# Fitting a minibinder to the helices of a WXG100 protein

A helical surface that mixes oily and charged side chains poses an awkward chemical problem. A binder gains by shielding the oily groups from water, but pays for every charge it buries without a partner. The target here, a WXG100 family type VII secretion target from an unclassified Nocardioides, offered such a surface.

Target sequence: MNIRIDPARITSGADAIASRAADMAVRRLAIERSVDSLLTGWRGDAAAAFEAQWQEWRADADRVIDGLAASTDALRCARDDLSSGDVSVGETQDRIRGRLG

Starting binder, 94 residues: EEEEEKEEIKELAKEVLDLIDDKIEETKKQLASASSSSSSSSVTTIVISKLVKLMFLKEMLEILMAAVAVTSDEVPLKKDKKDIKIIKKMAKKV

All structures were modelled, so every effect on binding is a prediction, not a measurement. The starting binder had no reliably modelled position on the target. A script chose the mutations, and each variant was compared with the template, the best design up to that point.

## 1. Arginine in place of Met90

The first variant put arginine in place of Met90, in the binder's third helix, where no contacts could yet be assigned. Predicted affinity was higher, and this became the template. Arg90 lay against the target's Trp57 and formed salt bridges with Glu56 and Asp60. Its long stem and positive tip probably suited an aromatic ring flanked by acids.

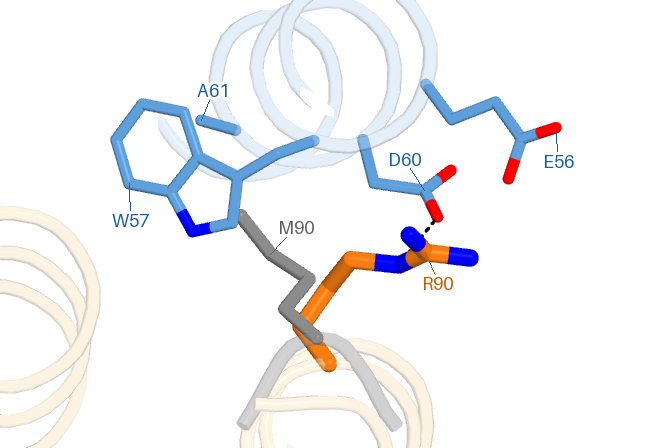
Arginine in place of Met90 near target Glu56, Trp57, Asp60 and Ala61, with the old side chain gray, the new orange and the target's residues blue. In every panel, a dashed line is a polar contact in that particular model; the text follows the consensus of the predictions, so the two can differ.

## 2. Leucine in place of Arg90

Leucine then replaced the arginine that bridged the target's Glu56 and Asp60. The modelled interaction got weaker, so arginine stayed. Leu90 touched target Trp57, Asp60 and Ala61, with a backbone hydrogen bond to Trp57, but this apparently could not make up for the lost salt bridges.

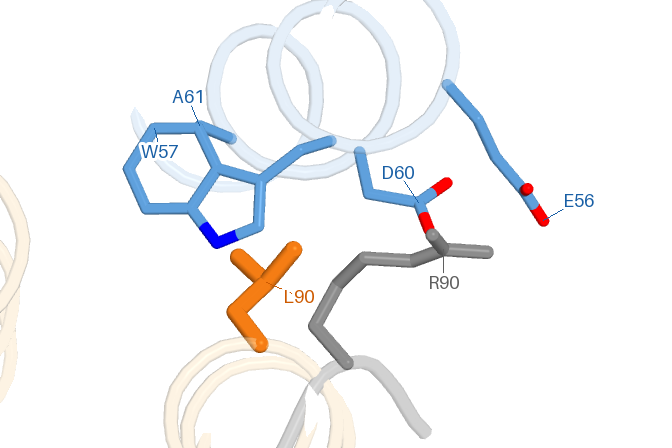
Leucine in place of Arg90, beside target Glu56, Trp57, Asp60 and Ala61.

## 3. Threonine, methionine and aspartate in place of Ile46, Lys53 and Glu59

In the binder's second helix, Ile46 became threonine, Lys53 methionine and Glu59 aspartate. Ile46 had no steady partner, Lys53 lay against target Trp54 and Trp57, and Glu59 paired with Arg20 and touched Met24. The modelled interface improved, and all three were kept. Thr46 reached target Phe50, Met53 met the same tryptophans without a charge, and Asp59 paired with Arg27 instead. No single mutation could be credited.

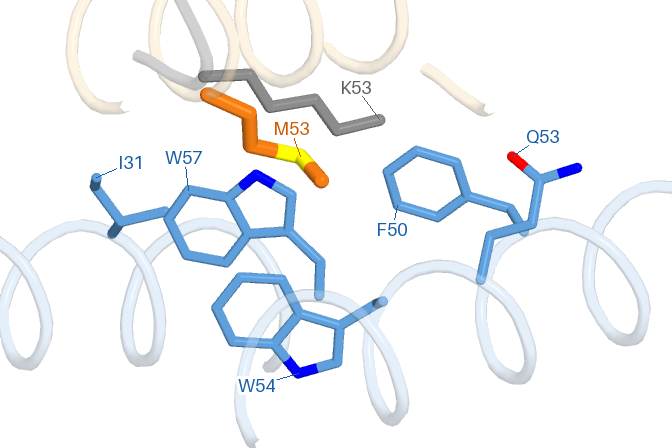
Methionine in place of Lys53, among target Ile31, Phe50, Gln53, Trp54 and Trp57.

## 4. Leucine in place of Met60

Leucine replaced the binder's Met60, which rested on target Met24, Ala61 and Val64. This was predicted to improve binding and was carried forward. Leu60 kept Met24 and Val64, while the binder's Asp59 gained contact with Met24. The less flexible leucine may have settled more easily into this oily patch.

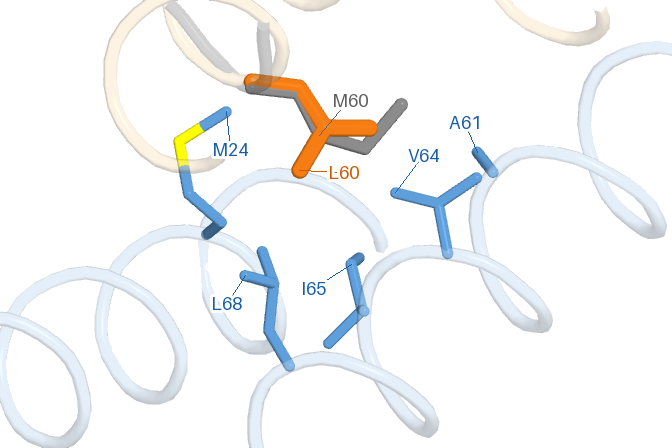
Leucine in place of Met60, with target Met24, Ala61, Val64, Ile65 and Leu68.

## 5. Tyrosine in place of Asp83

Tyrosine replaced Asp83, a third-helix residue touching the target's Val64. Predicted affinity was about the same, and the template stood. The ring reached target Gly67 as well as Val64, but the extra contact seemed to add little.

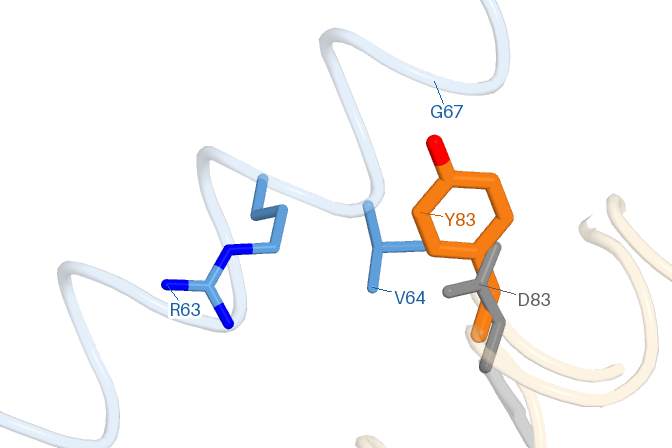
Tyrosine in place of Asp83, near target Arg63, Val64 and Gly67.

## 6. Glutamate in place of Leu60

Glutamate took the place of the binder's Leu60, against target Met24 and Val64. The modelled interface deteriorated sharply, and the variant was dropped. It could not be placed reliably on the target, probably because burying a carboxylate among nonpolar groups is costly.

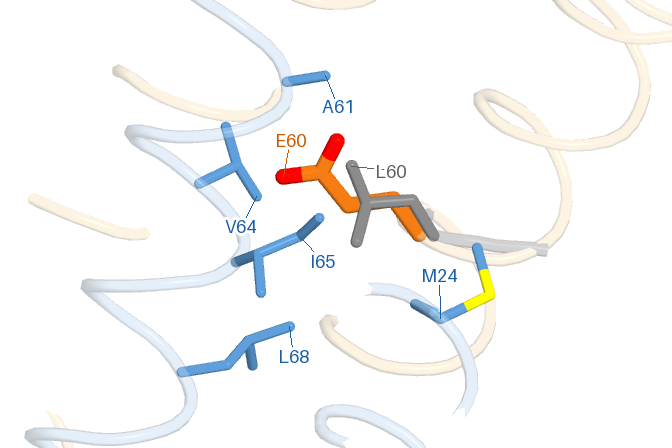
Glutamate in place of Leu60, laid onto the earlier design's pose by target Met24, Ala61, Val64, Ile65 and Leu68.

## 7. Valine in place of Ala67

Valine replaced the second helix's Ala67, which touched target Ile17. The modelled interaction was essentially unchanged, so alanine stayed. Val67 still met Ile17. Elsewhere, binder Lys79 gained hydrogen bonds to target Gly67 and Ser71, while binder Val70 left Gly13. Either small nonpolar residue seemed acceptable.

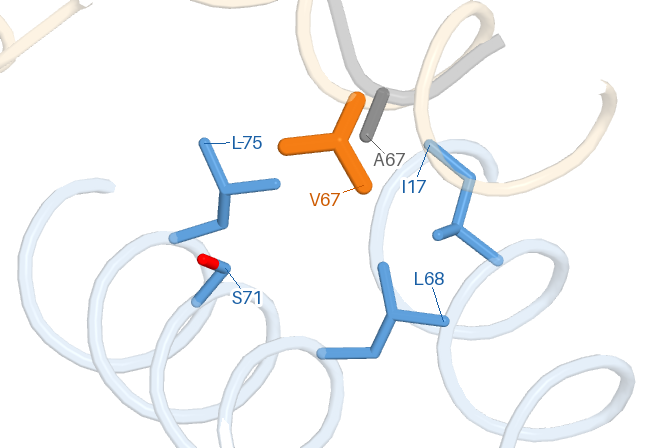
Valine in place of Ala67, near target Ile17, Leu68, Ser71 and Leu75.

## 8. Asparagine and lysine in place of Ala66 and Arg90

Asparagine replaced Ala66, which only grazed target Ile17 and Arg20, and lysine replaced Arg90, the partner of target Glu56, Trp57 and Asp60. Predicted affinity was far lower, no dependable arrangement emerged, and neither was kept. Lysine lacks arginine's broad, flat tip, and asparagine may have crowded Ile17, but the effects could not be separated.

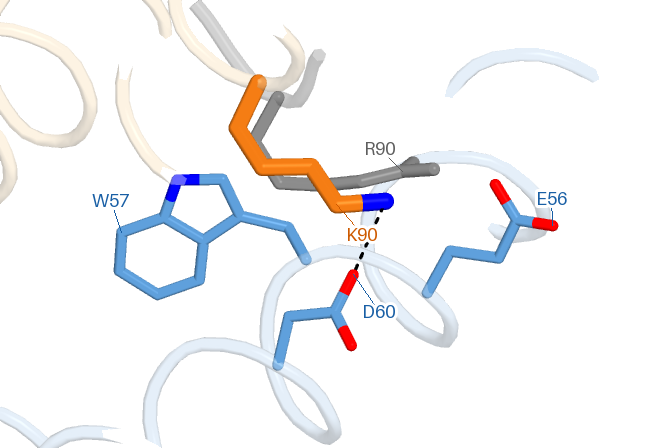
Lysine in place of Arg90, beside target Glu56, Trp57 and Asp60.

## 9. Leucine in place of Val70

Leucine replaced Val70, a second-helix residue lying over the target's Gly13. The modelled interaction got stronger, giving a new template. Leu70 reached target Leu75 too, while binder Ala66 settled on Ile17 and binder Asp80 hydrogen-bonded to Ser71. Glycine leaves room on a helix surface, and the longer side chain probably used it better.

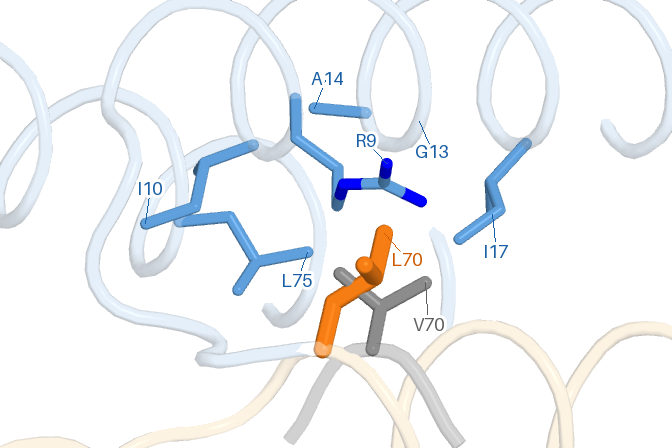
Leucine in place of Val70, with target Arg9, Ile10, Gly13, Ala14, Ile17 and Leu75.

## 10. Lysine in place of Phe56

Lysine replaced the binder's Phe56, whose ring sat among target Met24, Arg27, Arg28, Ile31, Trp57 and Ile65. This was predicted to impair binding severely and was discarded. The binder's position became uncertain, likely because a thin, charged chain filled the pocket poorly and brought positive charge near the arginines.

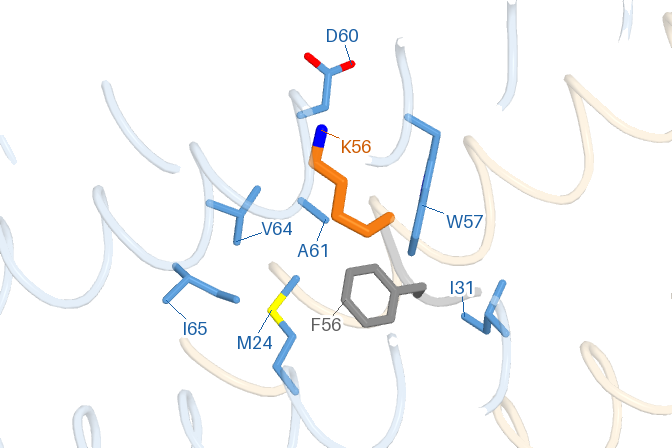
Lysine in place of Phe56, among target Met24, Ile31, Trp57, Asp60, Ala61, Val64 and Ile65.

## 11. Glutamine and phenylalanine in place of Leu60 and Leu64

Glutamine replaced binder Leu60, which touched target Met24 and Val64, and phenylalanine replaced Leu64, which touched target Leu68. The modelled interaction got much weaker, with no credible docking, and both leucines stayed. Polarity at 60 would echo the glutamate result, though bulk at 64 could also have been responsible.

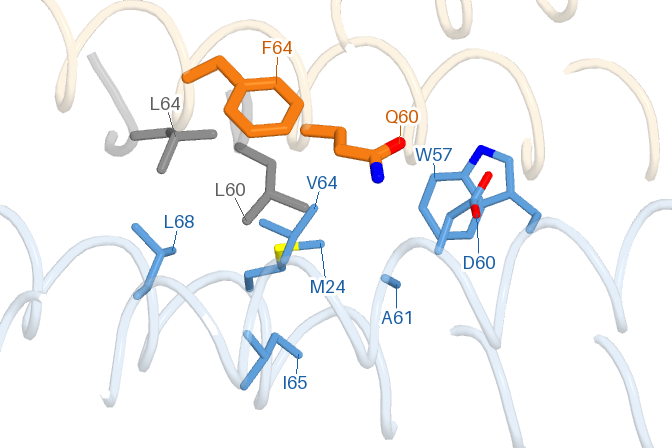
Glutamine and phenylalanine in place of Leu60 and Leu64, near target Met24, Trp57, Val64 and Leu68.

## 12. Glycine in place of Ser38

Glycine replaced Ser38, in a binder loop with no lasting target contact. Predicted affinity held about level, and the template was retained. Glycine found no partner either, which probably explained the indifference.

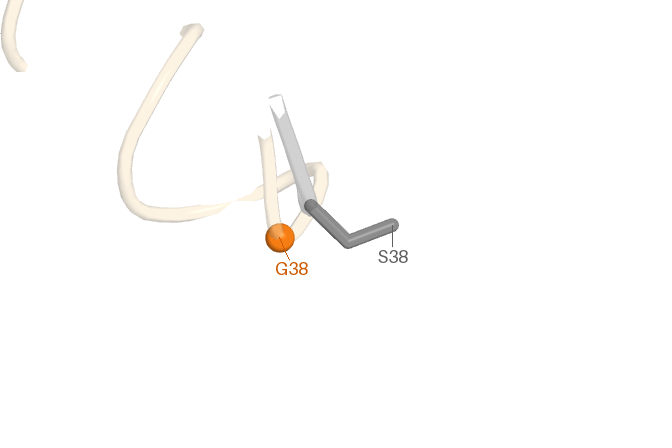
Glycine in place of Ser38, with no target residue close enough to draw.

## 13. Aspartate in place of Leu57

Aspartate replaced the binder's Leu57, which leaned on the target's Trp57. The modelled interface deteriorated greatly, so leucine remained. Asp57 hydrogen-bonded to the tryptophan, but binder Phe56 lost target Ile65 and binder Ile87 lost Val64. The new bond was apparently a poor trade for nonpolar cover.

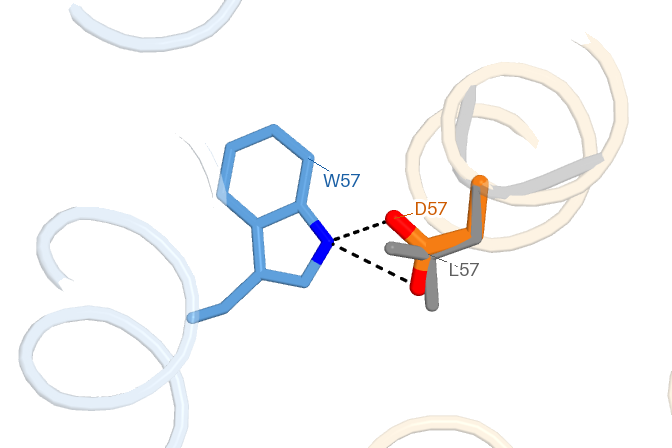
Aspartate in place of Leu57, beside target Trp57.

## 14. Glutamine in place of Ile87

In the third helix, glutamine replaced Ile87, a neighbour of target Val64. Predicted affinity was much lower, and the mutation was rejected. No trustworthy placement remained, suggesting that an amide could not substitute for hydrocarbon against this valine.

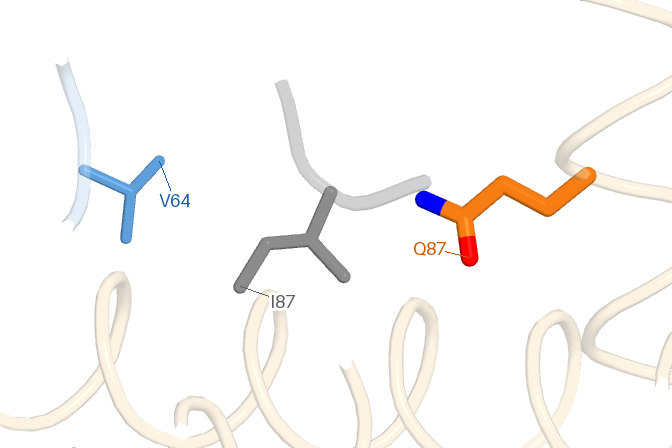
Glutamine in place of Ile87, laid onto the earlier design's pose beside target Val64.

## 15. Tyrosine in place of Asp59

Tyrosine replaced binder Asp59, which touched target Met24 and paired with Arg27. The modelled interaction got far weaker, and aspartate stayed. Tyr59 touched both residues and hydrogen-bonded to target Asp23, but the salt bridge vanished, as did binder Asp80's bond to Ser71. An acid, whether aspartate or the earlier glutamate, probably suited these target arginines better.

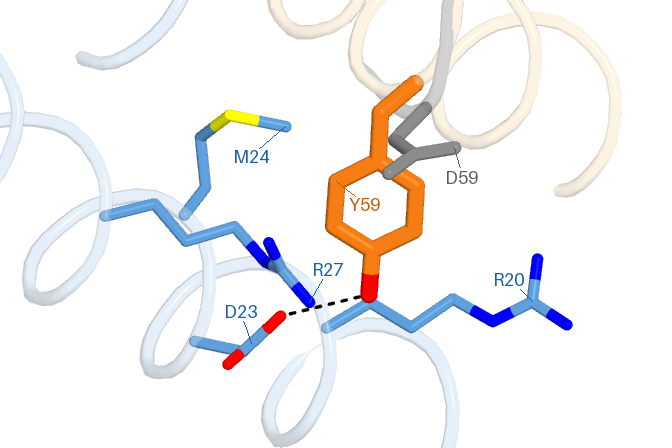
Tyrosine in place of Asp59, with target Arg20, Asp23, Met24 and Arg27.

## 16. Valine, serine and tyrosine in place of Leu57, Ala66 and Ala69

Valine replaced binder Leu57, serine Ala66 and tyrosine Ala69. Leu57 had touched target Trp57, Ala66 had touched Ile17, and Ala69 had no steady partner. The set was predicted to impair binding and was dropped. Val57 kept Trp57, Ser66 merely brushed Ile17 and Arg20, and Tyr69 found nothing. Looser nonpolar contact was a plausible cause, though no mutation was isolated.

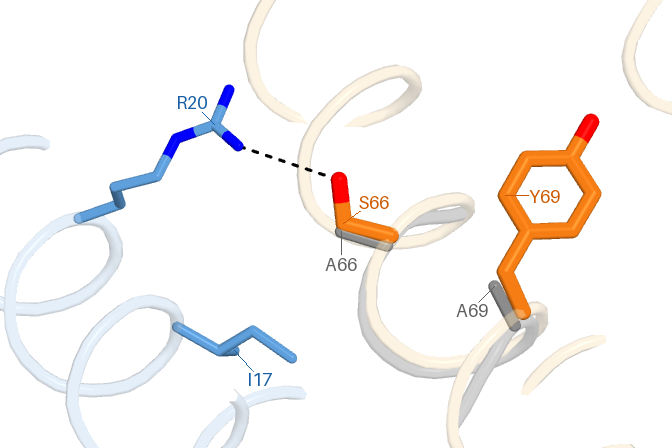
Serine and tyrosine in place of Ala66 and Ala69, with target Ile17 and Arg20.

## 17. Glutamate and threonine in place of Met55 and Val94

Glutamate replaced binder Met55, which skimmed target Arg27, and threonine replaced the terminal Val94, which skimmed target Gln53 and Trp57. Predicted affinity was higher, and both entered the template. The contacts stayed just as faint, so they did not explain the gain.

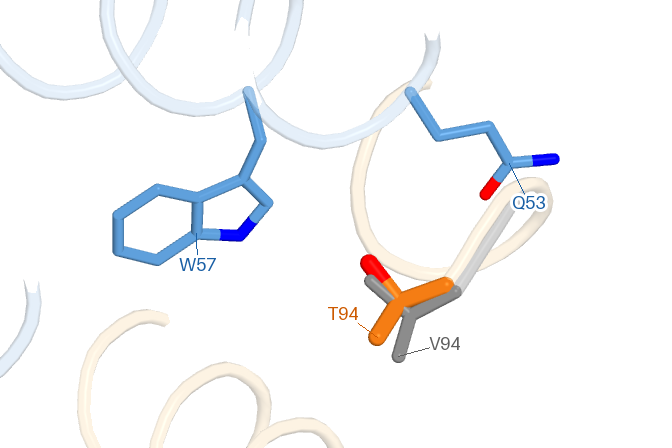
Threonine in place of Val94, near target Gln53 and Trp57.

## 18. Aspartate in place of Ile63

Aspartate replaced the binder's Ile63, which nestled against target Arg20, Met24 and Leu68. The modelled interface deteriorated drastically, and isoleucine stayed. The complex could no longer be modelled reliably. Despite the nearby arginine, this spot probably needed a nonpolar side chain.

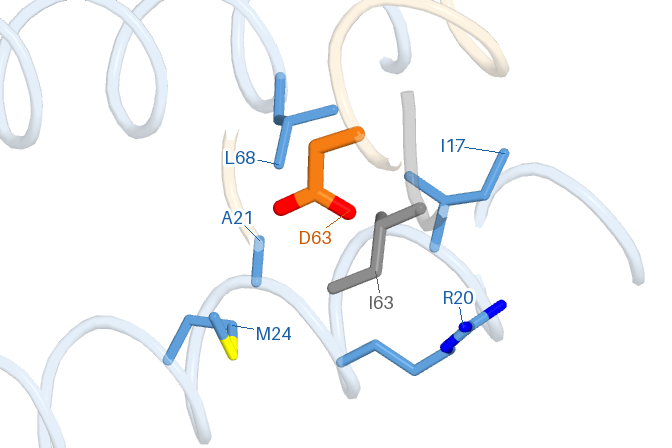
Aspartate in place of Ile63, laid onto the earlier design's pose by target Ile17, Arg20, Ala21, Met24 and Leu68.

## 19. Serine in place of Arg90

Serine replaced binder Arg90, which spanned target Glu56, Trp57 and Asp60. Predicted affinity was far lower, with no well-defined placement, so arginine was retained. Serine presumably lacked both the reach to cover the ring and the charge to pair with the acids.

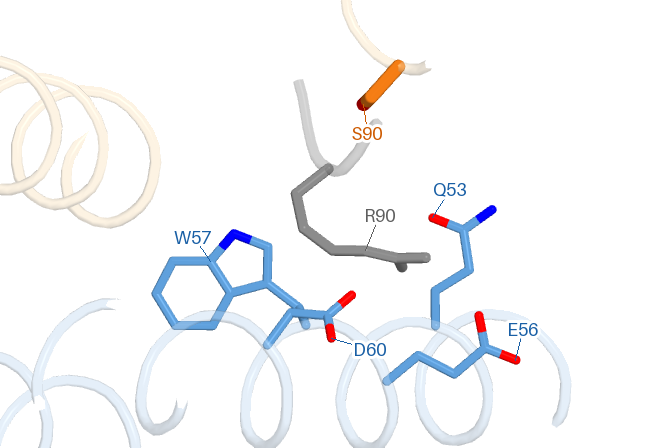
Serine in place of Arg90, laid onto the earlier design's pose near target Gln53, Glu56, Trp57 and Asp60.

## What this target wants

The best design was variant 17, carrying Thr46, Met53, Glu55, Asp59, Leu60, Leu70, Arg90 and Thr94. Its predicted affinity was far higher than the starting binder's, and its interface was modelled with confidence.

Final binder: EEEEEKEEIKELAKEVLDLIDDKIEETKKQLASASSSSSSSSVTTTVISKLVMLEFLKDLLEILMAAVALTSDEVPLKKDKKDIKIIKKRAKKT

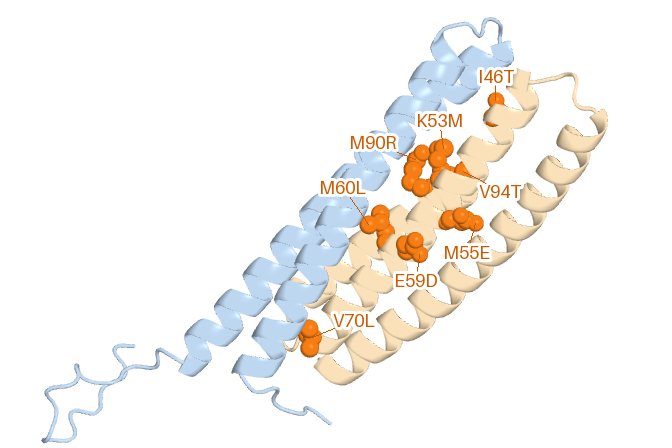
The final complex, with the target pale blue, the binder pale orange and side chains that differ from the start as orange spheres.

The predictions favored a nonpolar stripe along the binder's second helix: aromatic Phe56 in the pocket by target Met24, Ile31 and Trp57, Leu57 against Trp57, and Leu60 and Ile63 over Met24, Val64 and Leu68. Leu70 extended the stripe to target Gly13 and Leu75, and the third helix added Ile87 against Val64.

Along its borders they favored matched charges, with arginine at binder position 90 for target Glu56 and Asp60, and an acid at 59 for Arg27. The tested swaps at 38, 67 and 83 made little difference. The predictions argued against charge at binder positions 56, 57, 60 and 63, a polar residue at 87, and giving up the salt bridges at 59 or 90, even in exchange for a new hydrogen bond.